Biochemist: The starting design is a nanobody against a DUF2849 domain-containing protein from Hyphomicrobiales, with each chain numbered sequentially.

Target: MKVLTANRLKDGEVVYYNHAEGWTPTFAGASIARDTETVETLQKTGAAAAARNEVVDVNLIDVMHDGDDIKPLRLREIIRASGPTTHPQFAR

Starting nanobody: QVQLQESGGGLVQAGGSLRLSCAASGQISSLIEMGWFRQAPGKEREFVALIQKHFDSTYYADSVQGRFTISRDNAETTVYLQMNSLKPEDTAVYYCAAADYLPLGPEEYYDYWGQGTQVTVSS

A model of the two together, with the target as the first chain:
């Protein structure tokens, strides 16, 4: 299972893509790609946003079930989803 | 390459119904999001409805919510807009649009456009 993520160009905030709302700062709201075609759709969607200078560092991250919720598979992405801003003195 | 052709426009009395069709041809398997826009005389083109191949999602402009329904056929080659309870304010040229990703509404993000079909709602 994969989720599309990036950093918003205007403020550097970590964002996740939702198919109904667009780019959102909330990992829990991210749309989940469960098959190859949906992964490719999110890749194209991220690439188009980057080409429009809306986001940078577009990436598809692996996610897994955590009970009824989802979480990133990699520790670095768990930390990124819950935490640091571009101002390290303010944790999220 | 994708080509879009609208049909089903016409003149209808207020309170009536009309169904628009958008037939896609060419490399249609790549189409992910299709939608409808409209442009009334002297106004900017505005979003009406969209349907997404993935997530089984539809979305509507507030002005048409509950009156219009977007759908697609089983082969996903034709998208429909069922327009019920039509008002004079719905008078516009209706355009079909499509993309091979998720534009989610802004017209400048859609790559493929039809020629438009006129809908006129009389009092």
């Amino acid at each position: 299972m994969k989720v599309l993520t990036a950093n918003r160009l205007k403020d550097g905030e970590v964002v996740y893509y939702n198919h109904a709302e667009g780019w959102t700062p909330t990992f829990a709201g991210a749309s989940i790609a469960r098959d190859t075609e949906t992964v490719e759709t999110l890749q194209k969607t991220g690439a188009a946003a980057a080409a429009r200078n809306e986001v940078v560092d577009v990436n598809l991250i692996d996610v897994m079930h955590d009970g009824d919720d989802i979480k990133p598979l990699r520790l670095r992405e768990i930390i990124r989803a819950s935490g640091p801003t571009t101002h390290p003195q303010f944790a999220r | 390459q994708v080509q879009l052709q609208e049909s089903g426009g016409g003149l209808v009395q207020a309170g009536g119904s009309l169904r628009l069709s958008c037939a896609a041809s060419g490399q249609i398997s790549s189409l992910i999001e299709m939608g409808w826009f409209r442009q009334a005389p002297g106004k900017e083109r505005e979003f009406v409805a969209l349907i997404q191949k993935h997530f089984d999602s539809t979305y509507y402009a507030d002005s048409v919510q509950g009156r219009f329904t977007i759908s697609r056929d089983n082969a996903e080659t034709t998208v429909y807009l069922q327009m019920n309870s039509l008002k004079p304010e719905d008078t516009a040229v209706y355009y079909c649009a499509a993309a091979d990703y998720l534009p989610l509404g802004p017209e400048e993000y859609y790559d493929y456009w039809g020629q438009g079909t006129q809908v006129t709602v009389s009092s």

How does it sit?

Structural biologist: All structures and binding effects here are computed, not measured. The nanobody's CDR2 lies against target H19, S31, E37 and T38. Its CDR3 runs along the target helix bearing T41, K44, T45 and A48, also reaching Y17, A20, E21, R52 and E54. From CDR1, I32 rests on target T41.

Biochemist: What does P103G do? This CDR3 proline makes no lasting contact with the target.

Structural biologist: It is predicted to improve binding greatly, and becomes the incumbent, the best design so far. Glycine makes no contact either, but binder F55 gains target L42 and binder L102 gains H19. Binder K53 loses its salt bridge to E37, H54 its hydrogen bond to T41, and Q52 its packing against H19. A more flexible loop may let the interface settle differently.

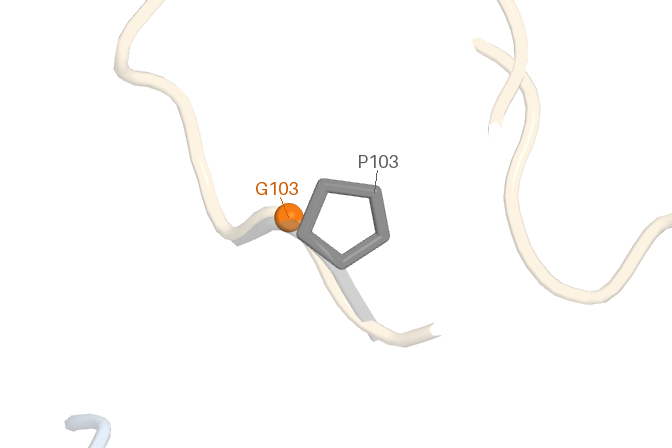
P103G, with no target residue near enough to draw; close-ups show old side chains in gray, new ones in orange and target residues in blue. Only one of the repeated predictions is pictured each time, with dashes for its possible hydrogen bonds; a bond that most other predictions lack is treated as absent in the text.

Biochemist: And F55R, in CDR2? The phenylalanine nestles among target H19, S31, T38 and L42.

Structural biologist: That is predicted to impair binding severely, so the incumbent stays. No reliable pose emerges. A spot that accommodates an aromatic ring probably suits a charged, flexible chain poorly.

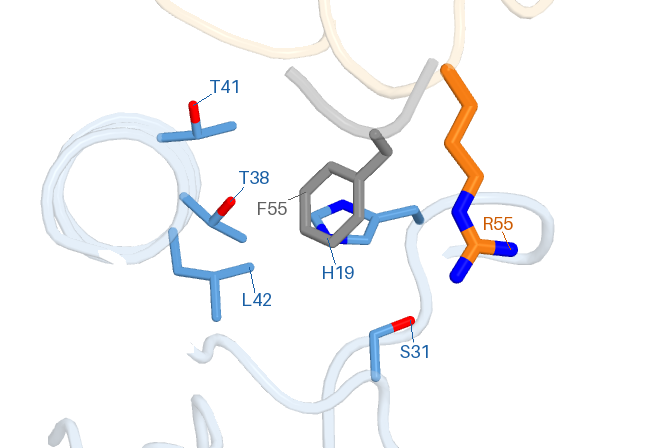
F55R with target H19, S31, T38, T41 and L42.

Biochemist: What about D100K, in CDR3, where the aspartate now only grazes target K44?

Structural biologist: The replacement is predicted to diminish binding and is dropped. Lysine also just brushes K44, so contacts explain little, though a positive charge near another lysine may be unfavorable.

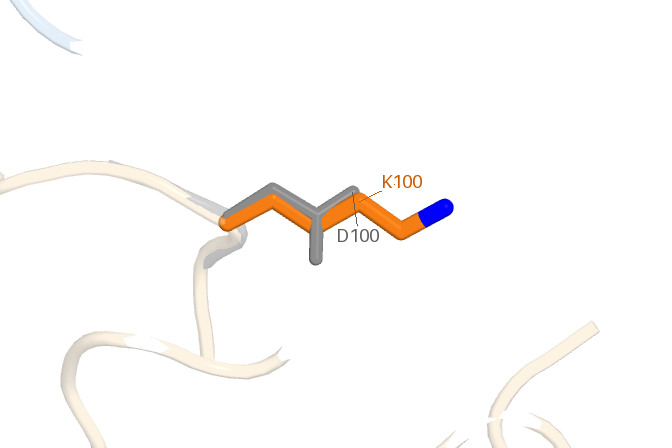
D100K, with no target residue near enough to draw.

Biochemist: P106N replaces a CDR3 proline that has no consistent partner on the target. What happens?

Structural biologist: It is predicted to boost binding and joins P103G in the incumbent. Asparagine finds no partner either, and binder L104 loses contact with target H19. The benefit may come from loop shape, since the contacts don't account for it.

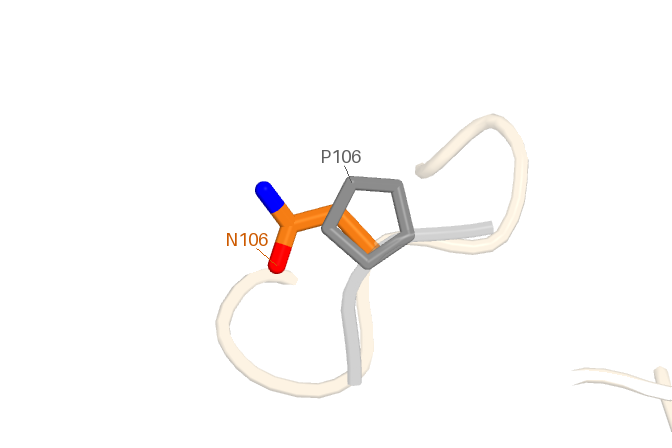
P106N, with no target residue within drawing range.

Biochemist: In the incumbent, Y59 of CDR2 hydrogen-bonds to target H19 and leans on A20. How does Y59S fare?

Structural biologist: This design is predicted to improve binding and becomes the incumbent. Serine has no persistent target contact, and binder S57 also gives up its hydrogen bond to H19. Those bonds are apparently dispensable, though why the design gains is unclear.

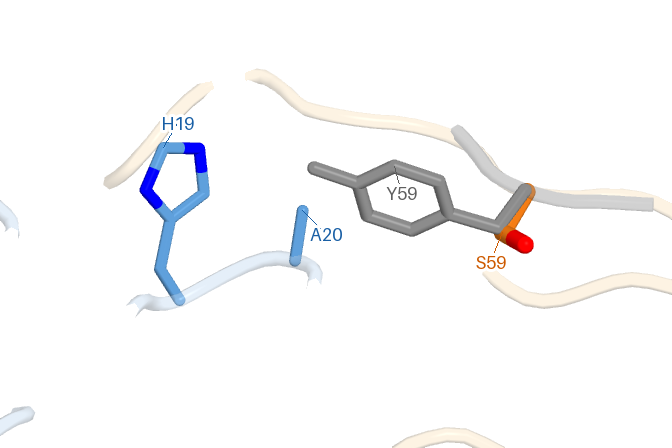
Y59S with target H19 and A20.

Biochemist: What of S30L, in CDR1? The serine's backbone now hydrogen-bonds to target K44.

Structural biologist: Leucine is predicted to diminish binding sharply and is not kept. The nanobody cannot be placed with confidence. A backbone bond could survive a side-chain change, so perhaps the greasy bulk disturbs the loop presenting it.

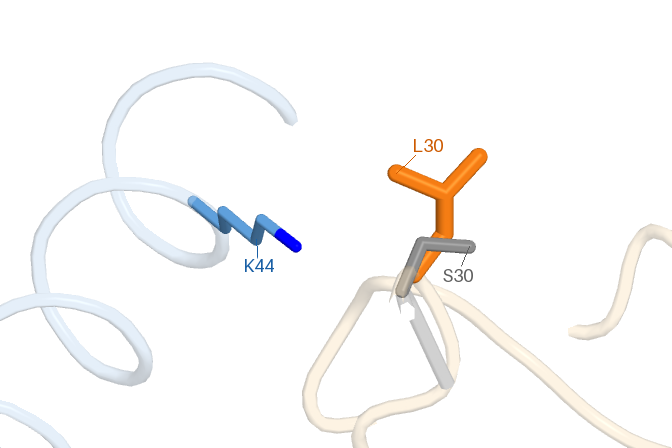
S30L beside target K44, with the variant overlaid on the earlier design's pose.

Biochemist: Binder Q52, in CDR2, hydrogen-bonds to the backbone of target H19. What follows from Q52Y?

Structural biologist: It is predicted to impair binding heavily, leaving the incumbent in place. Tyrosine rests against H19 without that bond, and binder S30 loses its bond to K44. Glutamine's amide probably has a reach and geometry that the ring cannot reproduce.

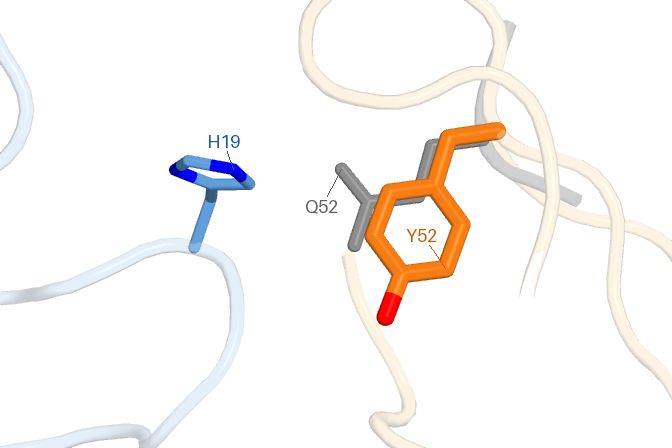
Q52Y with target H19.

Biochemist: And Y109E? This CDR3 tyrosine lies against target R52 and E54, hydrogen-bonding to the latter.

Structural biologist: Glutamate is predicted to diminish binding greatly and is discarded. It holds nothing on the target, the nanobody repositions, and the contacts of binder S30 with K44 and L104 with A20 disappear. An acid might seem suited to R52, but it probably sacrifices the ring's broad surface and brings like charge toward E54.

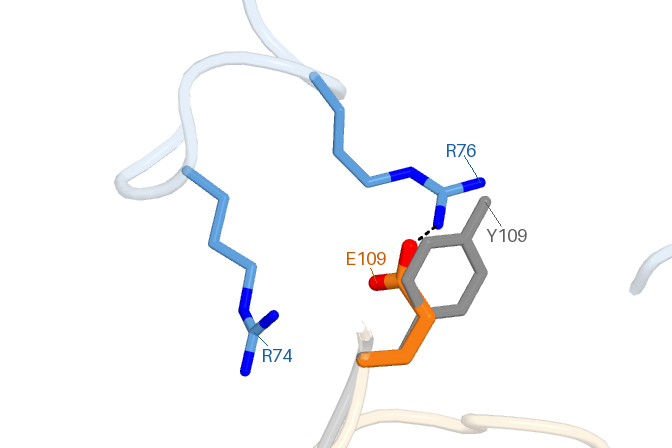
Y109E with target R74 and R76, the old binder overlaid on the new pose.

Biochemist: How about S57R, in CDR2, where the serine now scarcely meets target H19?

Structural biologist: Binding is predicted to stay about the same, so serine remains. Arginine reaches H19 and A20, while binder L104 loses A20. One contact may simply be traded for another.

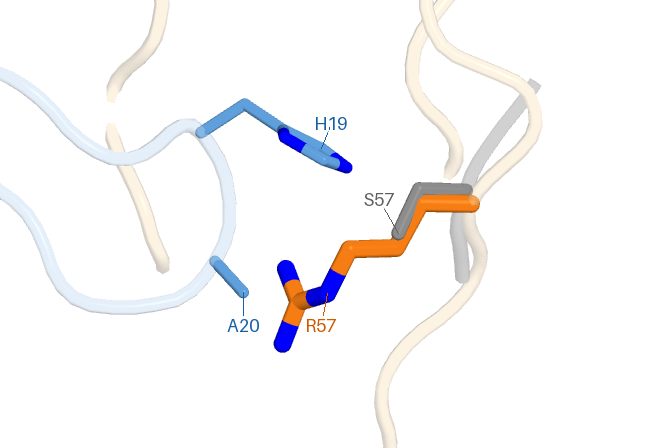
S57R with target H19 and A20.

Biochemist: Binder H54, in CDR2, rests against target E37. What does H54D do?

Structural biologist: It is predicted to impair binding and is set aside. Aspartate hydrogen-bonds to target T41 but sits against E37, while binder S30 loses K44 and F55 loses T41. Repulsion between the acids likely outweighs the new bond.

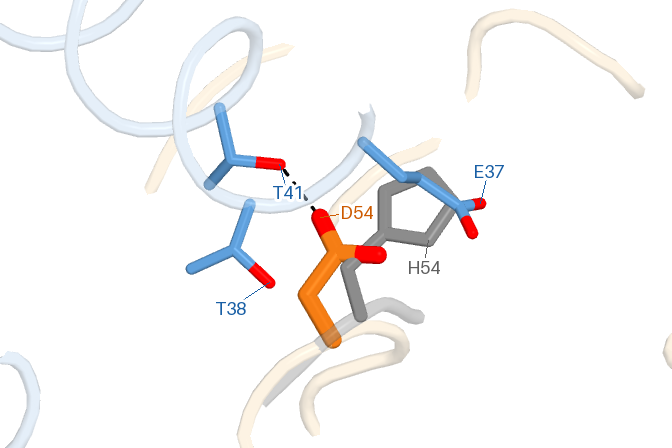
H54D with target E37, T38 and T41.

Biochemist: And H54G, removing the side chain that meets target E37?

Structural biologist: That is predicted to leave binding essentially unchanged, and the incumbent keeps histidine. Glycine only skims E37, T38 and T41, while binder K53 comes against E37. The ring seems optional, which suggests that aspartate's problem is its charge.

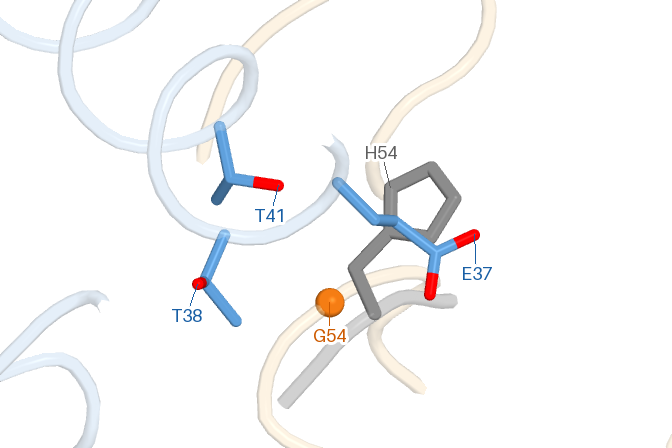
H54G with target E37, T38 and T41.

Biochemist: Y101, in CDR3, lies along target K44, T45 and A48. What happens with Y101S?

Structural biologist: Predicted binding hardly changes, and tyrosine stays. Serine still meets K44 and T45 but not A48, so neither the ring nor its reach to A48 appears essential.

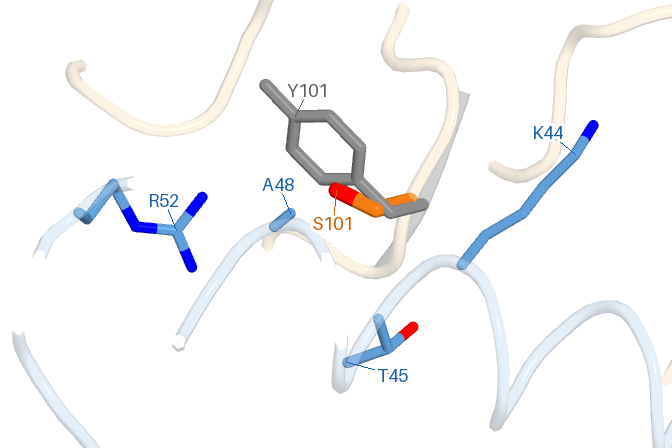
Y101S with target K44, T45, A48 and R52.

Biochemist: What about F55G? In the incumbent, this CDR2 ring touches target H19, S31, T38, T41 and L42.

Structural biologist: The replacement is predicted to diminish binding drastically and is rejected. Glycine keeps none of those contacts, and a new hydrogen bond from binder H54 to target E37 does not compensate. The ring probably anchors CDR2 by filling the space between those residues.

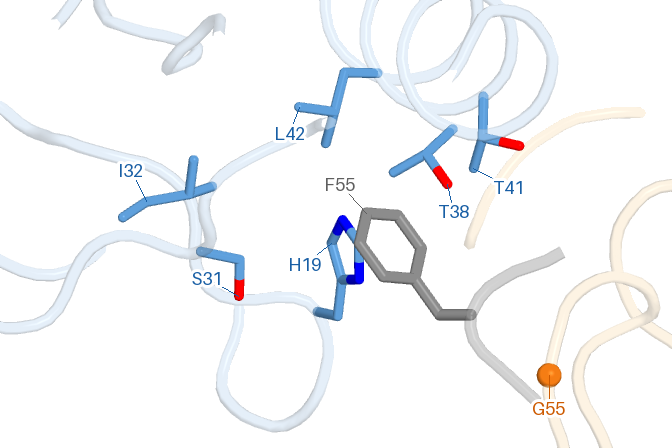
F55G with target H19, S31, I32, T38, T41 and L42.

Biochemist: And Y101M, replacing the tyrosine along target K44, T45 and A48?

Structural biologist: Methionine is predicted to impair binding greatly, so the incumbent stands. It touches only A48, the nanobody sits differently, and binder S30 loses its bond to K44. Tyrosine and serine both carry a hydroxyl and meet K44 and T45, so either feature may matter more than hydrophobic bulk.

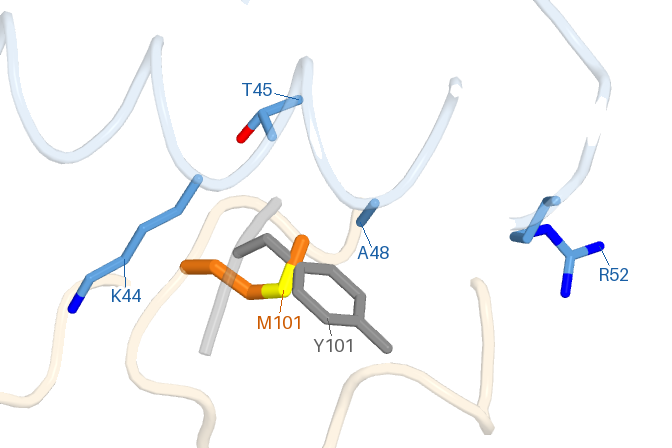
Y101M with target K44, T45, A48 and R52.

Biochemist: How does F55T fare, in place of the ring among target H19, S31, T38, T41 and L42?

Structural biologist: It is predicted to diminish binding severely and is not adopted. No dependable binding arrangement appears. Threonine is presumably too short to span the site, and together with arginine and glycine it points to a need for a large nonpolar surface.

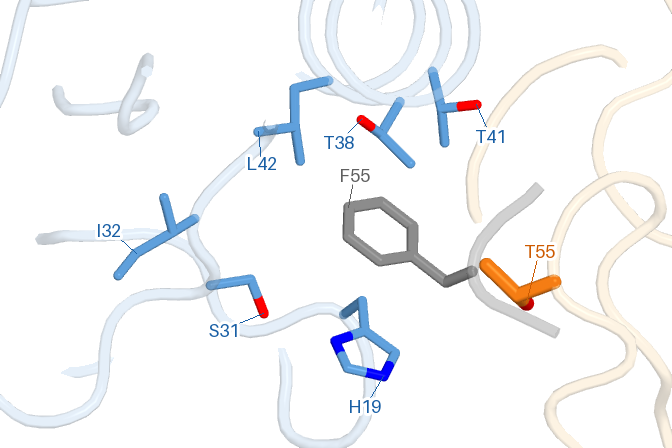
F55T overlaid on the earlier design's pose, with target H19, S31, I32, T38, T41 and L42.

Biochemist: What does Y101G do, at the tyrosine facing target K44, T45 and A48?

Structural biologist: Glycine is predicted to impair binding sharply, and the incumbent holds. The nanobody's placement becomes uncertain. Since serine is tolerated, size alone is an unlikely cause; glycine may lose the hold on K44 and T45 or loosen the loop too much.

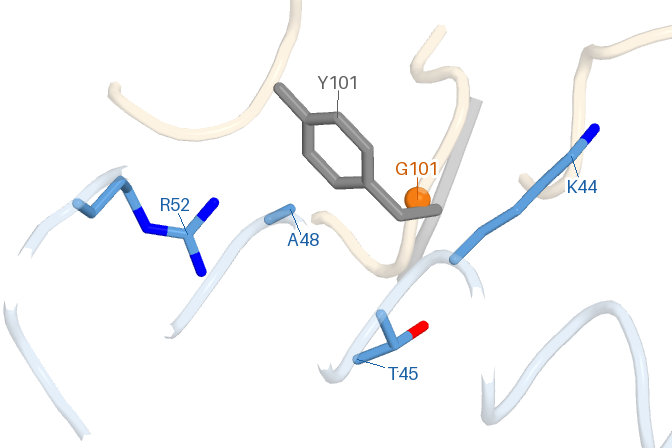
Y101G overlaid on the earlier design's pose, with target K44, T45, A48 and R52.

Biochemist: Which design is best overall?

Structural biologist: Y59S+P103G+P106N, which is predicted to improve binding greatly over the start and has a confidently modelled interface. None of its new residues makes lasting contact with the target.

Final nanobody: QVQLQESGGGLVQAGGSLRLSCAASGQISSLIEMGWFRQAPGKEREFVALIQKHFDSTSYADSVQGRFTISRDNAETTVYLQMNSLKPEDTAVYYCAAADYLGLGNEEYYDYWGQGTQVTVSS

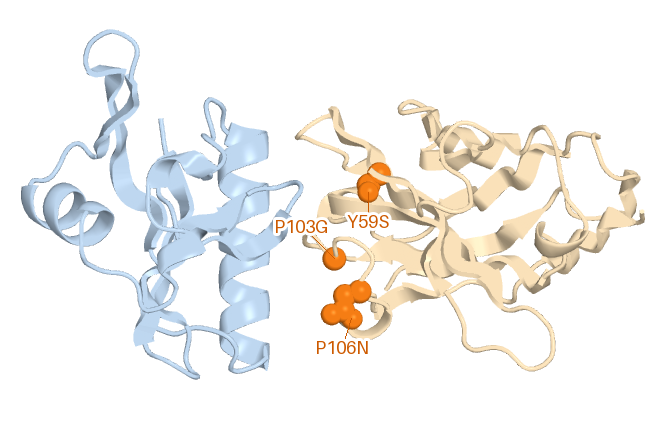
The whole final complex, with the target pale blue, the binder pale orange and side chains that differ from the start as orange spheres.

Biochemist: What does this target want from a binder?

Structural biologist: The predictions favor phenylalanine at binder 55, among target H19, S31, T38, T41 and L42; glutamine at 52, bonding to the H19 backbone; and tyrosine at 109, against R52 and E54. They favor tyrosine or serine at 101, meeting K44 and T45, and serine at 30, with its backbone bonded to K44. Binder I32, L102 and L104 add nonpolar contacts, though no replacement tests them. Away from direct contact, glycine at 103 and asparagine at 106 are preferred to proline, and serine at 59 to tyrosine.

The predictions tolerate glycine at 54 and arginine at 57. They disfavor small or positively charged residues at 55, acids at 54 and 109, lysine at 100, methionine or glycine at 101, leucine at 30 and tyrosine at 52.